# Changing a minibinder against a YbjN domain-containing protein

The target is a YbjN domain-containing protein from Corynebacterium.

Target sequence: MTEQIPALTFERVTEAMKGFNITLWPTEDPNVGTANLNGFRVTFALLNSVLIVRADNPTDLASDSGIPTLHLAANQVNCSGFGVKAVVADREENLVVRTECDLPIAAGISDEQLTAALRGAVDEVLAGQDRVAQAAEGLLTQQDQSTENQAD

Starting binder: ERIITIIIPIDGRYLIITIIRDDGRIIIQVQPPPDFDYDYYYYDYDNEYYFDDDYDEDERVRITVRIRVRGGVLTVIIRVRGRTYIFIFR

Predicted starting complex, target first:
């Protein structure tokens, strides 16, 4: 009897997420799906050897404002040793806080492993968003106390 | 693990909110009708500084979901289209 760990397909990602009562919405790319979780757009993207789980939080802060609060907050979260990567994307009109977990799946993955990995990745990207928001709130309070009303 | 599904009629269709609770984790999935242009927010209701100032000048649908867990009781408050819906789960 030859037994192989099955390769991951996006259909298996969708079925695992249904097991959590989370329905992924399709996109134009059949290997990409999304959900609104806790107010964040969470994207699931299956690439050649990696499953990406990413939460995006578009903020009201303009990308050209010069205000560094979100960048510092994301860096603070990254330095705290959590299992999520936090970055600030500035290619849009407003800054977007992004948290991401990359799951290696090149060797295939069992349904049990997939379920555990997806649960962990979703938990981490959502918690990461909360941690960035909390760090930013703390920094904003400090900056209000020390920042003068300087015109550029 | 507890799963709560809330269905709210809106514009002849349905807004579906799924709350997944598992030992100190709460995940809220918001599924508006797919052609809605909307903003949606998630808040912890225990903060009493909140004032709801609707985006009346925008054409987007604003969906606000708040939850509160106190004494084992889950309270869910949903605001959409100027209406407030309150659900209490024991």
């Amino acid at each position: 009897m030859t037994e192989q760990i099955p390769a991951l397909t996006f259909e298996r990602v969708t079925e695992a997420m249904k097991g959590f009562n989370i329905t992924l919405w399709p996109t134009e790319d059949p290997n990409v799906g999304t959900a609104n979780l806790n107010g964040f757009r969470v994207t699931f993207a299956l690439l050649n050897s990696v499953l990406i789980v990413r939460a995006d939080n578009p903020t009201d802060l303009a990308s050209d404002s010069g205000i560094p609060t979100l960048h510092l907050a994301a860096n603070q979260v990254n330095c705290s040793g959590f299992g999520v990567k936090a970055v600030v994307a500035d290619r849009e009109e407003n800054l977007v806080v992004r948290t991401e977990c990359d799951l290696p799946i090149a060797a295939g993955i069992s349904d049990e492993q997939l379920t555990a990995a997806l649960r962990g990745a979703v938990d981490e990207v959502l918690a990461g968003q909360d941690r960035v928001a909390q760090a930013a709130e703390g920094l904003l309070t400090q900056q209000d106390q020390s920042t003068e009303n300087q015109a550029d | 693990e507890r799963i709560i599904t809330i269905i709210i009629p809106i514009d002849g269709r349905y807004l579906i909110i799924t709350i997944i609770r598992d030992d100190g984790r709460i995940i809220i999935q918001v599924q508006p009708p797919p052609d809605f242009d909307y903003d949606y927010y998630y808040y912890d209701y225990d903060n009493e500084y909140y004032f709801d100032d609707d985006y009346d000048e925008d054409e987007r649908v604003r969906i606000t979901v708040r939850i509160r867990v106190r004494g084992g009781v889950l309270t869910v408050i949903i605001r959409v289209r100027g209406r407030t819906y309150i659900f209490i789960f024991r």

All structures and binding outcomes here are computer predictions, not measurements.

## Step 1: P32E

Q: Is binding impaired by P32E?

A: Yes, predicted binding is weaker than for the starting design. Binder Pro32, in a loop, grazes target Trp25, and with glutamate there the binder cannot be placed reliably. Proline's rigidity may help shape this loop, and it stays.

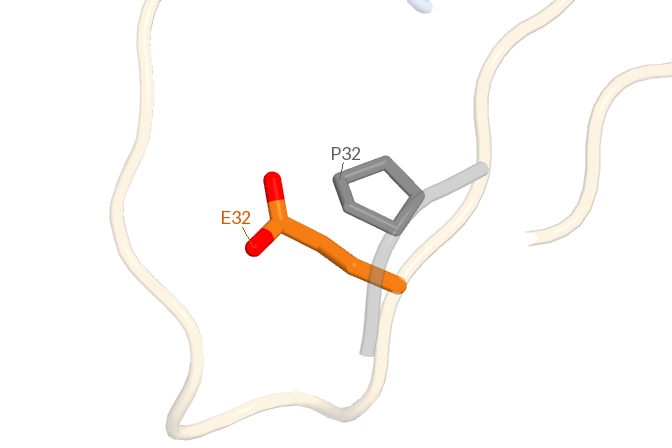
P32E, with the old side chain gray and the new one orange; target residues, blue in close-ups, are too distant to appear here. Each close-up shows one of several predicted models, with close polar atoms joined by dashes; the text follows the consensus of the predictions, so the two can differ.

## Step 2: Q29V

Q: Is binding diminished in the Q29V variant?

A: Yes, predicted binding is diminished. Gln29, on binder strand 3, rests against target Ile22 and Leu37 and hydrogen-bonds to the backbone of target Thr23. Valine's side chain cannot make that bond, which may be why no convincing complex emerges. Glutamine stays.

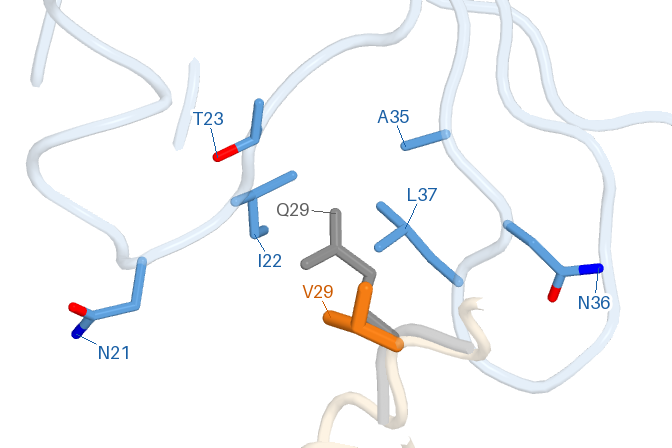
Q29V beside target Ile22, Thr23 and Leu37.

## Step 3: E1Q and Q29N

Q: What do E1Q and Q29N do to affinity?

A: They reduce predicted affinity, and both are dropped. Binder Glu1 has no steady target contact beforehand, and the variant's placement is uncertain. Asparagine keeps the amide of binder Gln29 but may be too short to reach the target backbone, though neither change is tested alone.

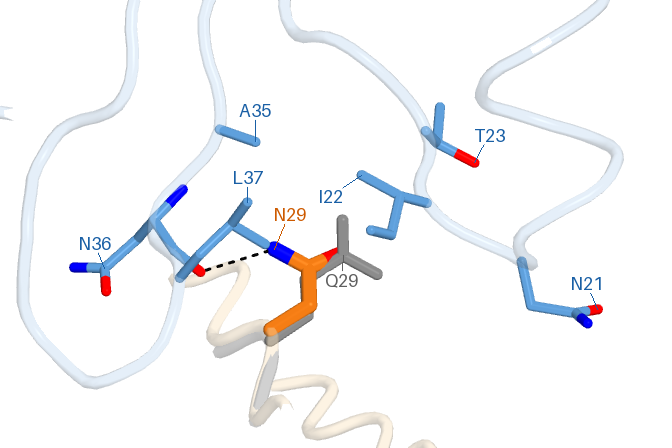
Q29N beside target Ile22, Thr23 and Leu37.

## Step 4: D22S

Q: With D22S, does the binder hold on any differently?

A: Not really; the modelled hold is about the same. Serine gives up the salt bridge between binder loop residue Asp22 and target Arg119, suggesting that this pairing adds little. The starting design is retained.

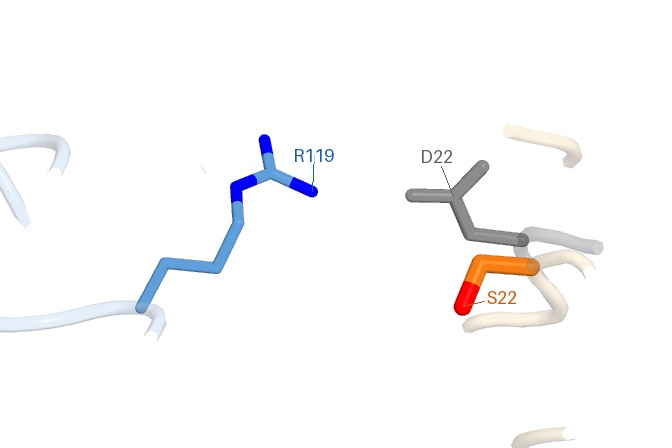
D22S beside target Arg119.

## Step 5: I26P and Y49Q

Q: Is binding impaired by I26P with Y49Q?

A: Not at all; predicted binding is enhanced, making this the best design so far. Binder position 26 keeps its backbone hydrogen bond to target Asn38, while position 49, on strand 4, has no steady contact either way. Binder Arg25 leaves target Asp123 and the like-charged Arg119 for a salt bridge with Asp130, and binder Glu1 pairs with Arg119. Proline may set the loop in a more favorable shape, but this step cannot separate the changes.

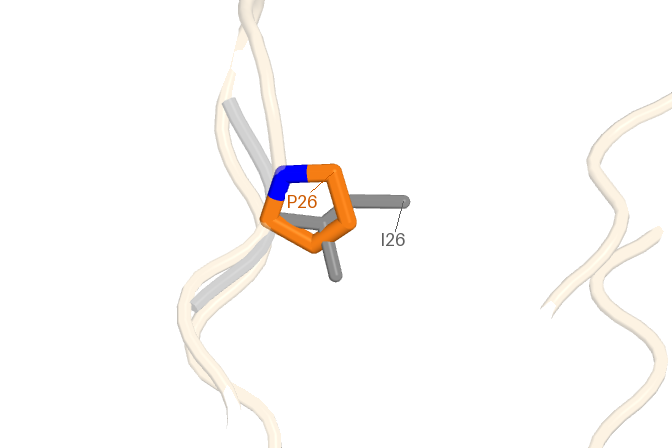
I26P, with no target residue near enough to draw.

## Step 6: Y41F

Q: Is binding diminished in the Y41F variant?

A: No, computed binding is about level with the best design so far. Binder loop residue Tyr41 touches target Asn36, whereas phenylalanine, lacking the hydroxyl, meets target Asn38 and Gly39. The trade appears even and is not kept.

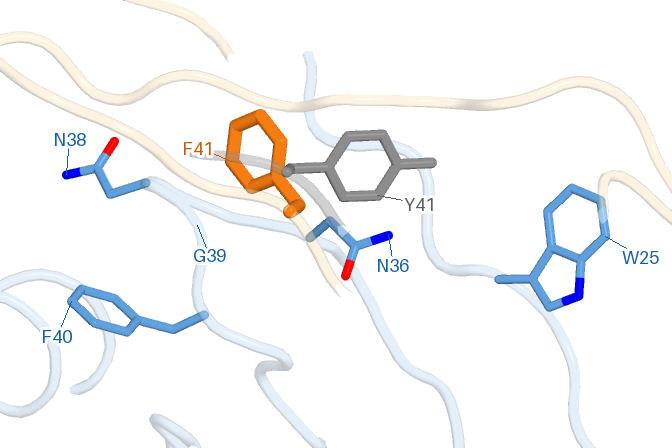
Y41F near target Asn36, Asn38 and Gly39.

## Step 7: Q29I

Q: What does Q29I do to affinity?

A: It reduces predicted affinity and is discarded. The binder no longer docks convincingly. Like valine, isoleucine offers a nonpolar surface to target Ile22 and Leu37 but no hydrogen bond to Thr23, so this site seems to need a polar tip.

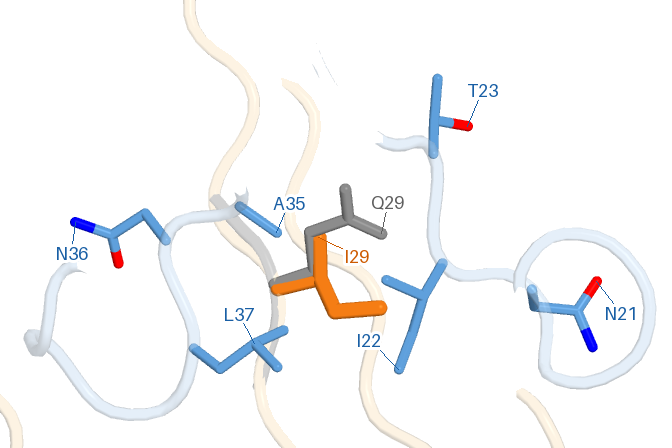
Q29I laid onto the earlier design's pose, near target Ile22, Thr23 and Leu37.

## Step 8: F36Y and V80D

Q: If we swap in F36Y and V80D, does the binder hold on differently?

A: Yes, it is predicted to hold on better, and both changes are kept. Neither binder position, 36 in a loop or 80 on strand 6, steadily touches the target before or after. Elsewhere, binder Thr18, Ile27 and Tyr85 gain contacts with target Asn21, Arg119 and Asn38, respectively. The effect is presumably indirect and cannot be assigned to either change.

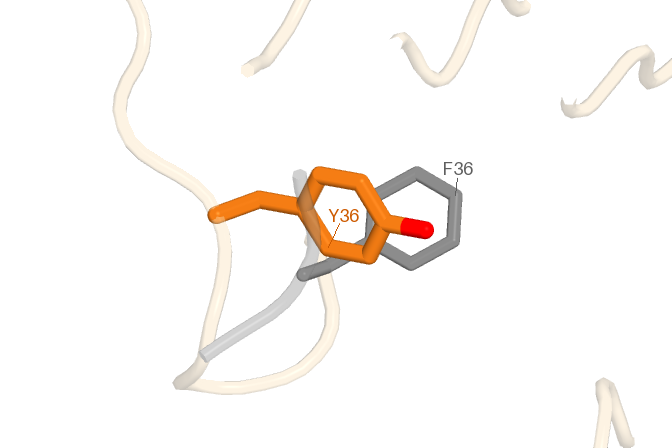
F36Y, with no target residue near enough to draw.

## Step 9: I27T and P32M

Q: Is binding impaired by I27T with P32M?

A: Yes, predicted binding is severely impaired, and neither is kept. Ile27, on binder strand 3, nestles against target Leu37, Arg119 and Leu126, and binder Pro32 against target Trp25. The variant finds no reliable placement. Smaller, polar threonine may suit the leucines poorly, and losing proline may loosen the loop.

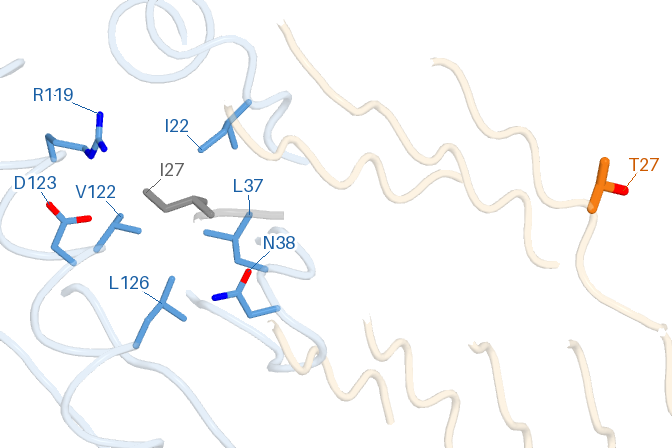
I27T laid onto the earlier design's pose, near target Leu37, Arg119, Val122 and Leu126.

## Step 10: Q29K and Y42H

Q: Is binding diminished with Q29K and Y42H?

A: Yes, predicted binding is greatly diminished, and both are dropped. Binder loop residue Tyr42 has no steady contact by now, while Gln29 still bonds to target Thr23. The variant's docking is uncertain. Lysine's charged tip may be a poor substitute for the amide, though histidine could also contribute.

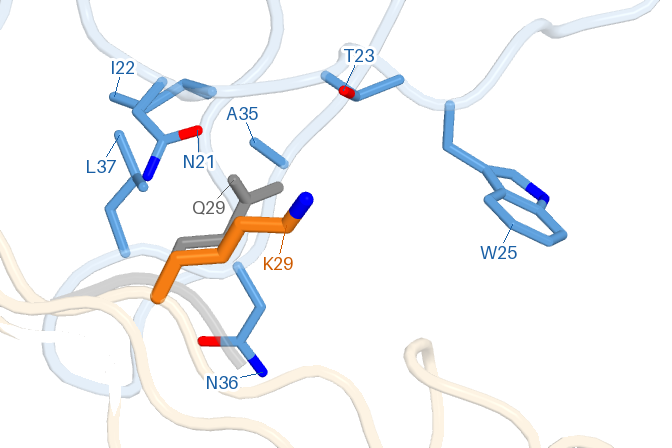
Q29K beside target Ile22, Thr23 and Leu37.

## Step 11: F87M

Q: What does F87M do to affinity?

A: It lowers computed affinity, so phenylalanine stays. Phe87, on binder strand 7, covers target Asn36, Asn38 and Gly39. Methionine misses Asn36, and binder Thr18 also loses target Asn21. A flat ring probably covers this turn better than a flexible chain.

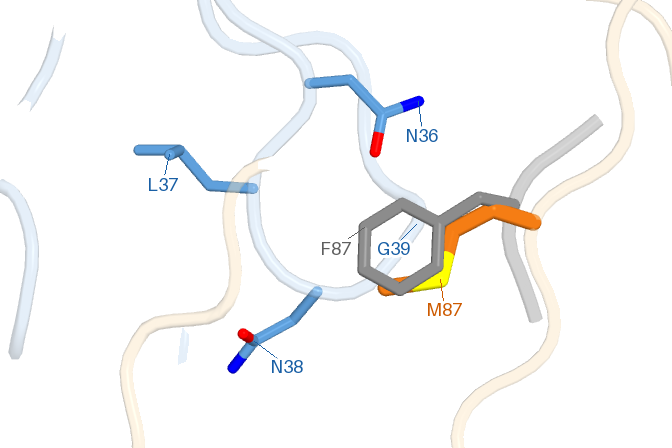
F87M beside target Asn36, Leu37, Asn38 and Gly39.

## Step 12: Q31E

Q: With Q31E, does the binder hold on any differently?

A: Yes, the modelled hold improves, giving a new best design so far. Gln31, on binder strand 3, only brushes target Thr23 and Trp25. Glutamate lies against Trp25 and hydrogen-bonds to it, plausibly because a carboxylate is a good acceptor for the indole NH. The binder also shifts: among other adjustments, its Pro33 reaches target Trp25, while its Arg25 leaves target Leu126 and Ala127.

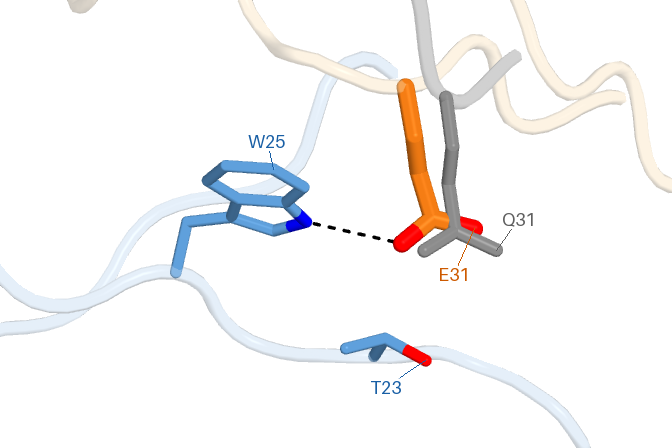
Q31E beside target Thr23 and Trp25.

## Step 13: Q49Y

Q: Is binding impaired by Q49Y?

A: No, predicted binding is enhanced, and the restored tyrosine is kept. Binder position 49 still has no steady target contact, so there is no direct explanation. Binder Arg25 regains target Leu126 and Ala127, and binder Glu31 meets target Thr23, while contacts from binder Asp22, Pro33 and Pro34 lapse. The result suggests that I26P drove the gain in step 5.

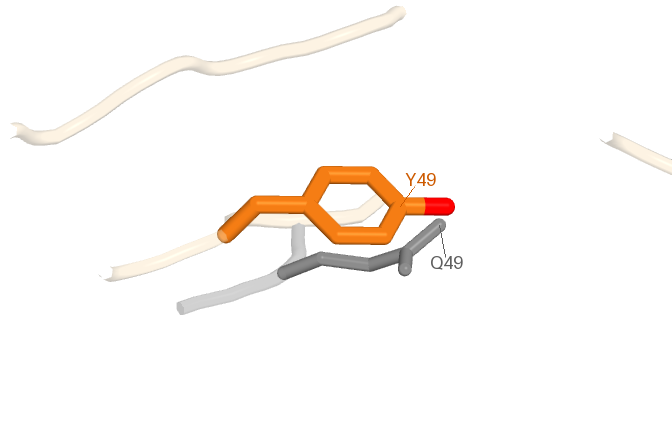
Q49Y, with no target residue near enough to draw.

## Step 14: R25A and F89Y

Q: Is binding diminished with R25A and F89Y?

A: Yes, predicted binding falls sharply, and neither is kept. Binder Arg25 lies along target Leu126 and Ala127 and forms a salt bridge with Asp130; alanine loses all of this. On binder strand 7, Tyr89 keeps phenylalanine's contact with target Asn36 and adds a hydrogen bond. Losing arginine is the likelier cause, though it is not isolated.

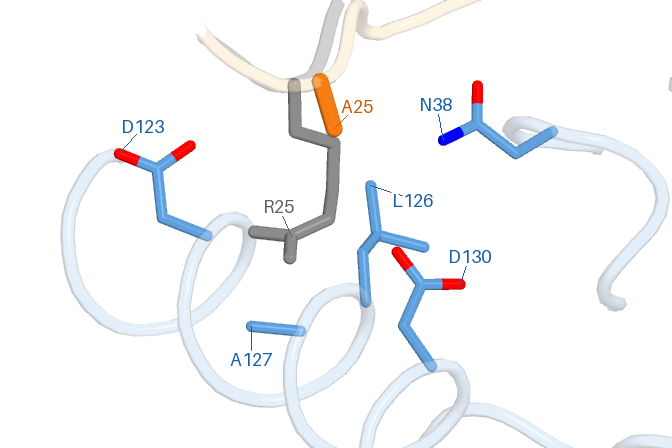
R25A near target Leu126, Ala127 and Asp130.

## Step 15: I28M and E31F

Q: What do I28M and E31F do to affinity?

A: They greatly reduce predicted affinity and are discarded. On binder strand 3, Met28 preserves the backbone bonds to target Asn38. Binder Phe31 still touches target Thr23 and Trp25 but lacks the hydrogen bond. Despite some new contacts elsewhere, binder Ile27 loses target Leu37, and binder Arg83 loses its salt bridge to target Asp130. Either change could be responsible.

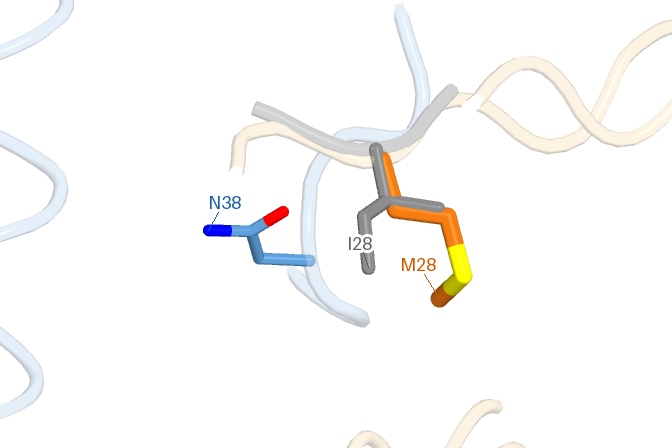
I28M beside target Asn38.

## Step 16: Q29E and R83V

Q: If we swap in Q29E and R83V, does the binder hold on differently?

A: Yes, its predicted hold weakens, so both are dropped. Binder Glu29 retains the bond to target Thr23, but valine on strand 7 cannot replace Arg83's salt bridge to target Asp130. Target Trp25 also loses its hydrogen bond with binder Glu31 and its contact with binder Pro32. These losses may explain the decline without singling out either change.

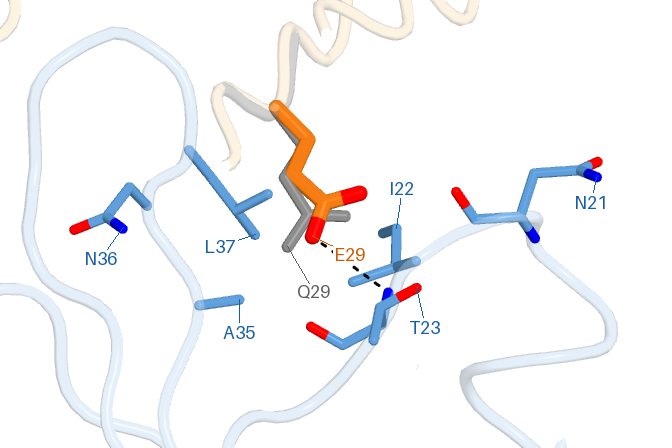
Q29E beside target Ile22, Thr23 and Leu37.

## The final design

The best design overall comes from step 13. It carries I26P, Q31E, F36Y and V80D, and is predicted to bind far better than the start, with a confidently modelled interface.

Final binder: ERIITIIIPIDGRYLIITIIRDDGRPIIQVEPPPDYDYDYYYYDYDNEYYFDDDYDEDERVRITVRIRVRGGVLTVIIRDRGRTYIFIFR

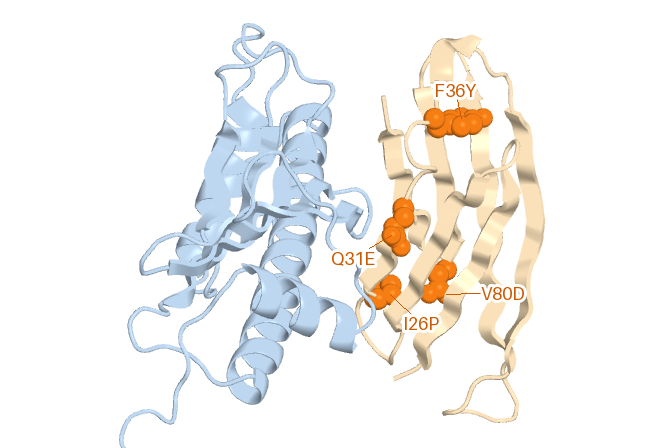
The final complex, with the target pale blue, the binder pale orange and side chains that differ from the start as orange spheres.

## What this target wants

The predictions favor a binder strand that pairs with target Asn36 and Asn38 through the backbone of binder positions 28 and 30. Along it, they favor nonpolar Ile27 against target Leu37, Val122 and Leu126, the long polar Gln29 reaching the backbone of target Thr23, and Glu31 accepting a hydrogen bond from target Trp25, with binder Pro32 alongside.

Around that strand, the favored design has proline at binder position 26, an aromatic ring at 87 over target Asn36 to Gly39, and arginines at 25 and 83 facing target Asp130. Support for those arginines and for Ile27 comes only from paired changes.

The predictions argue against branched nonpolar residues at binder position 29, glutamate at 32 and methionine at 87. The binder's Asp22 salt bridge appears dispensable, while positions without direct contact, such as Tyr49, can still matter.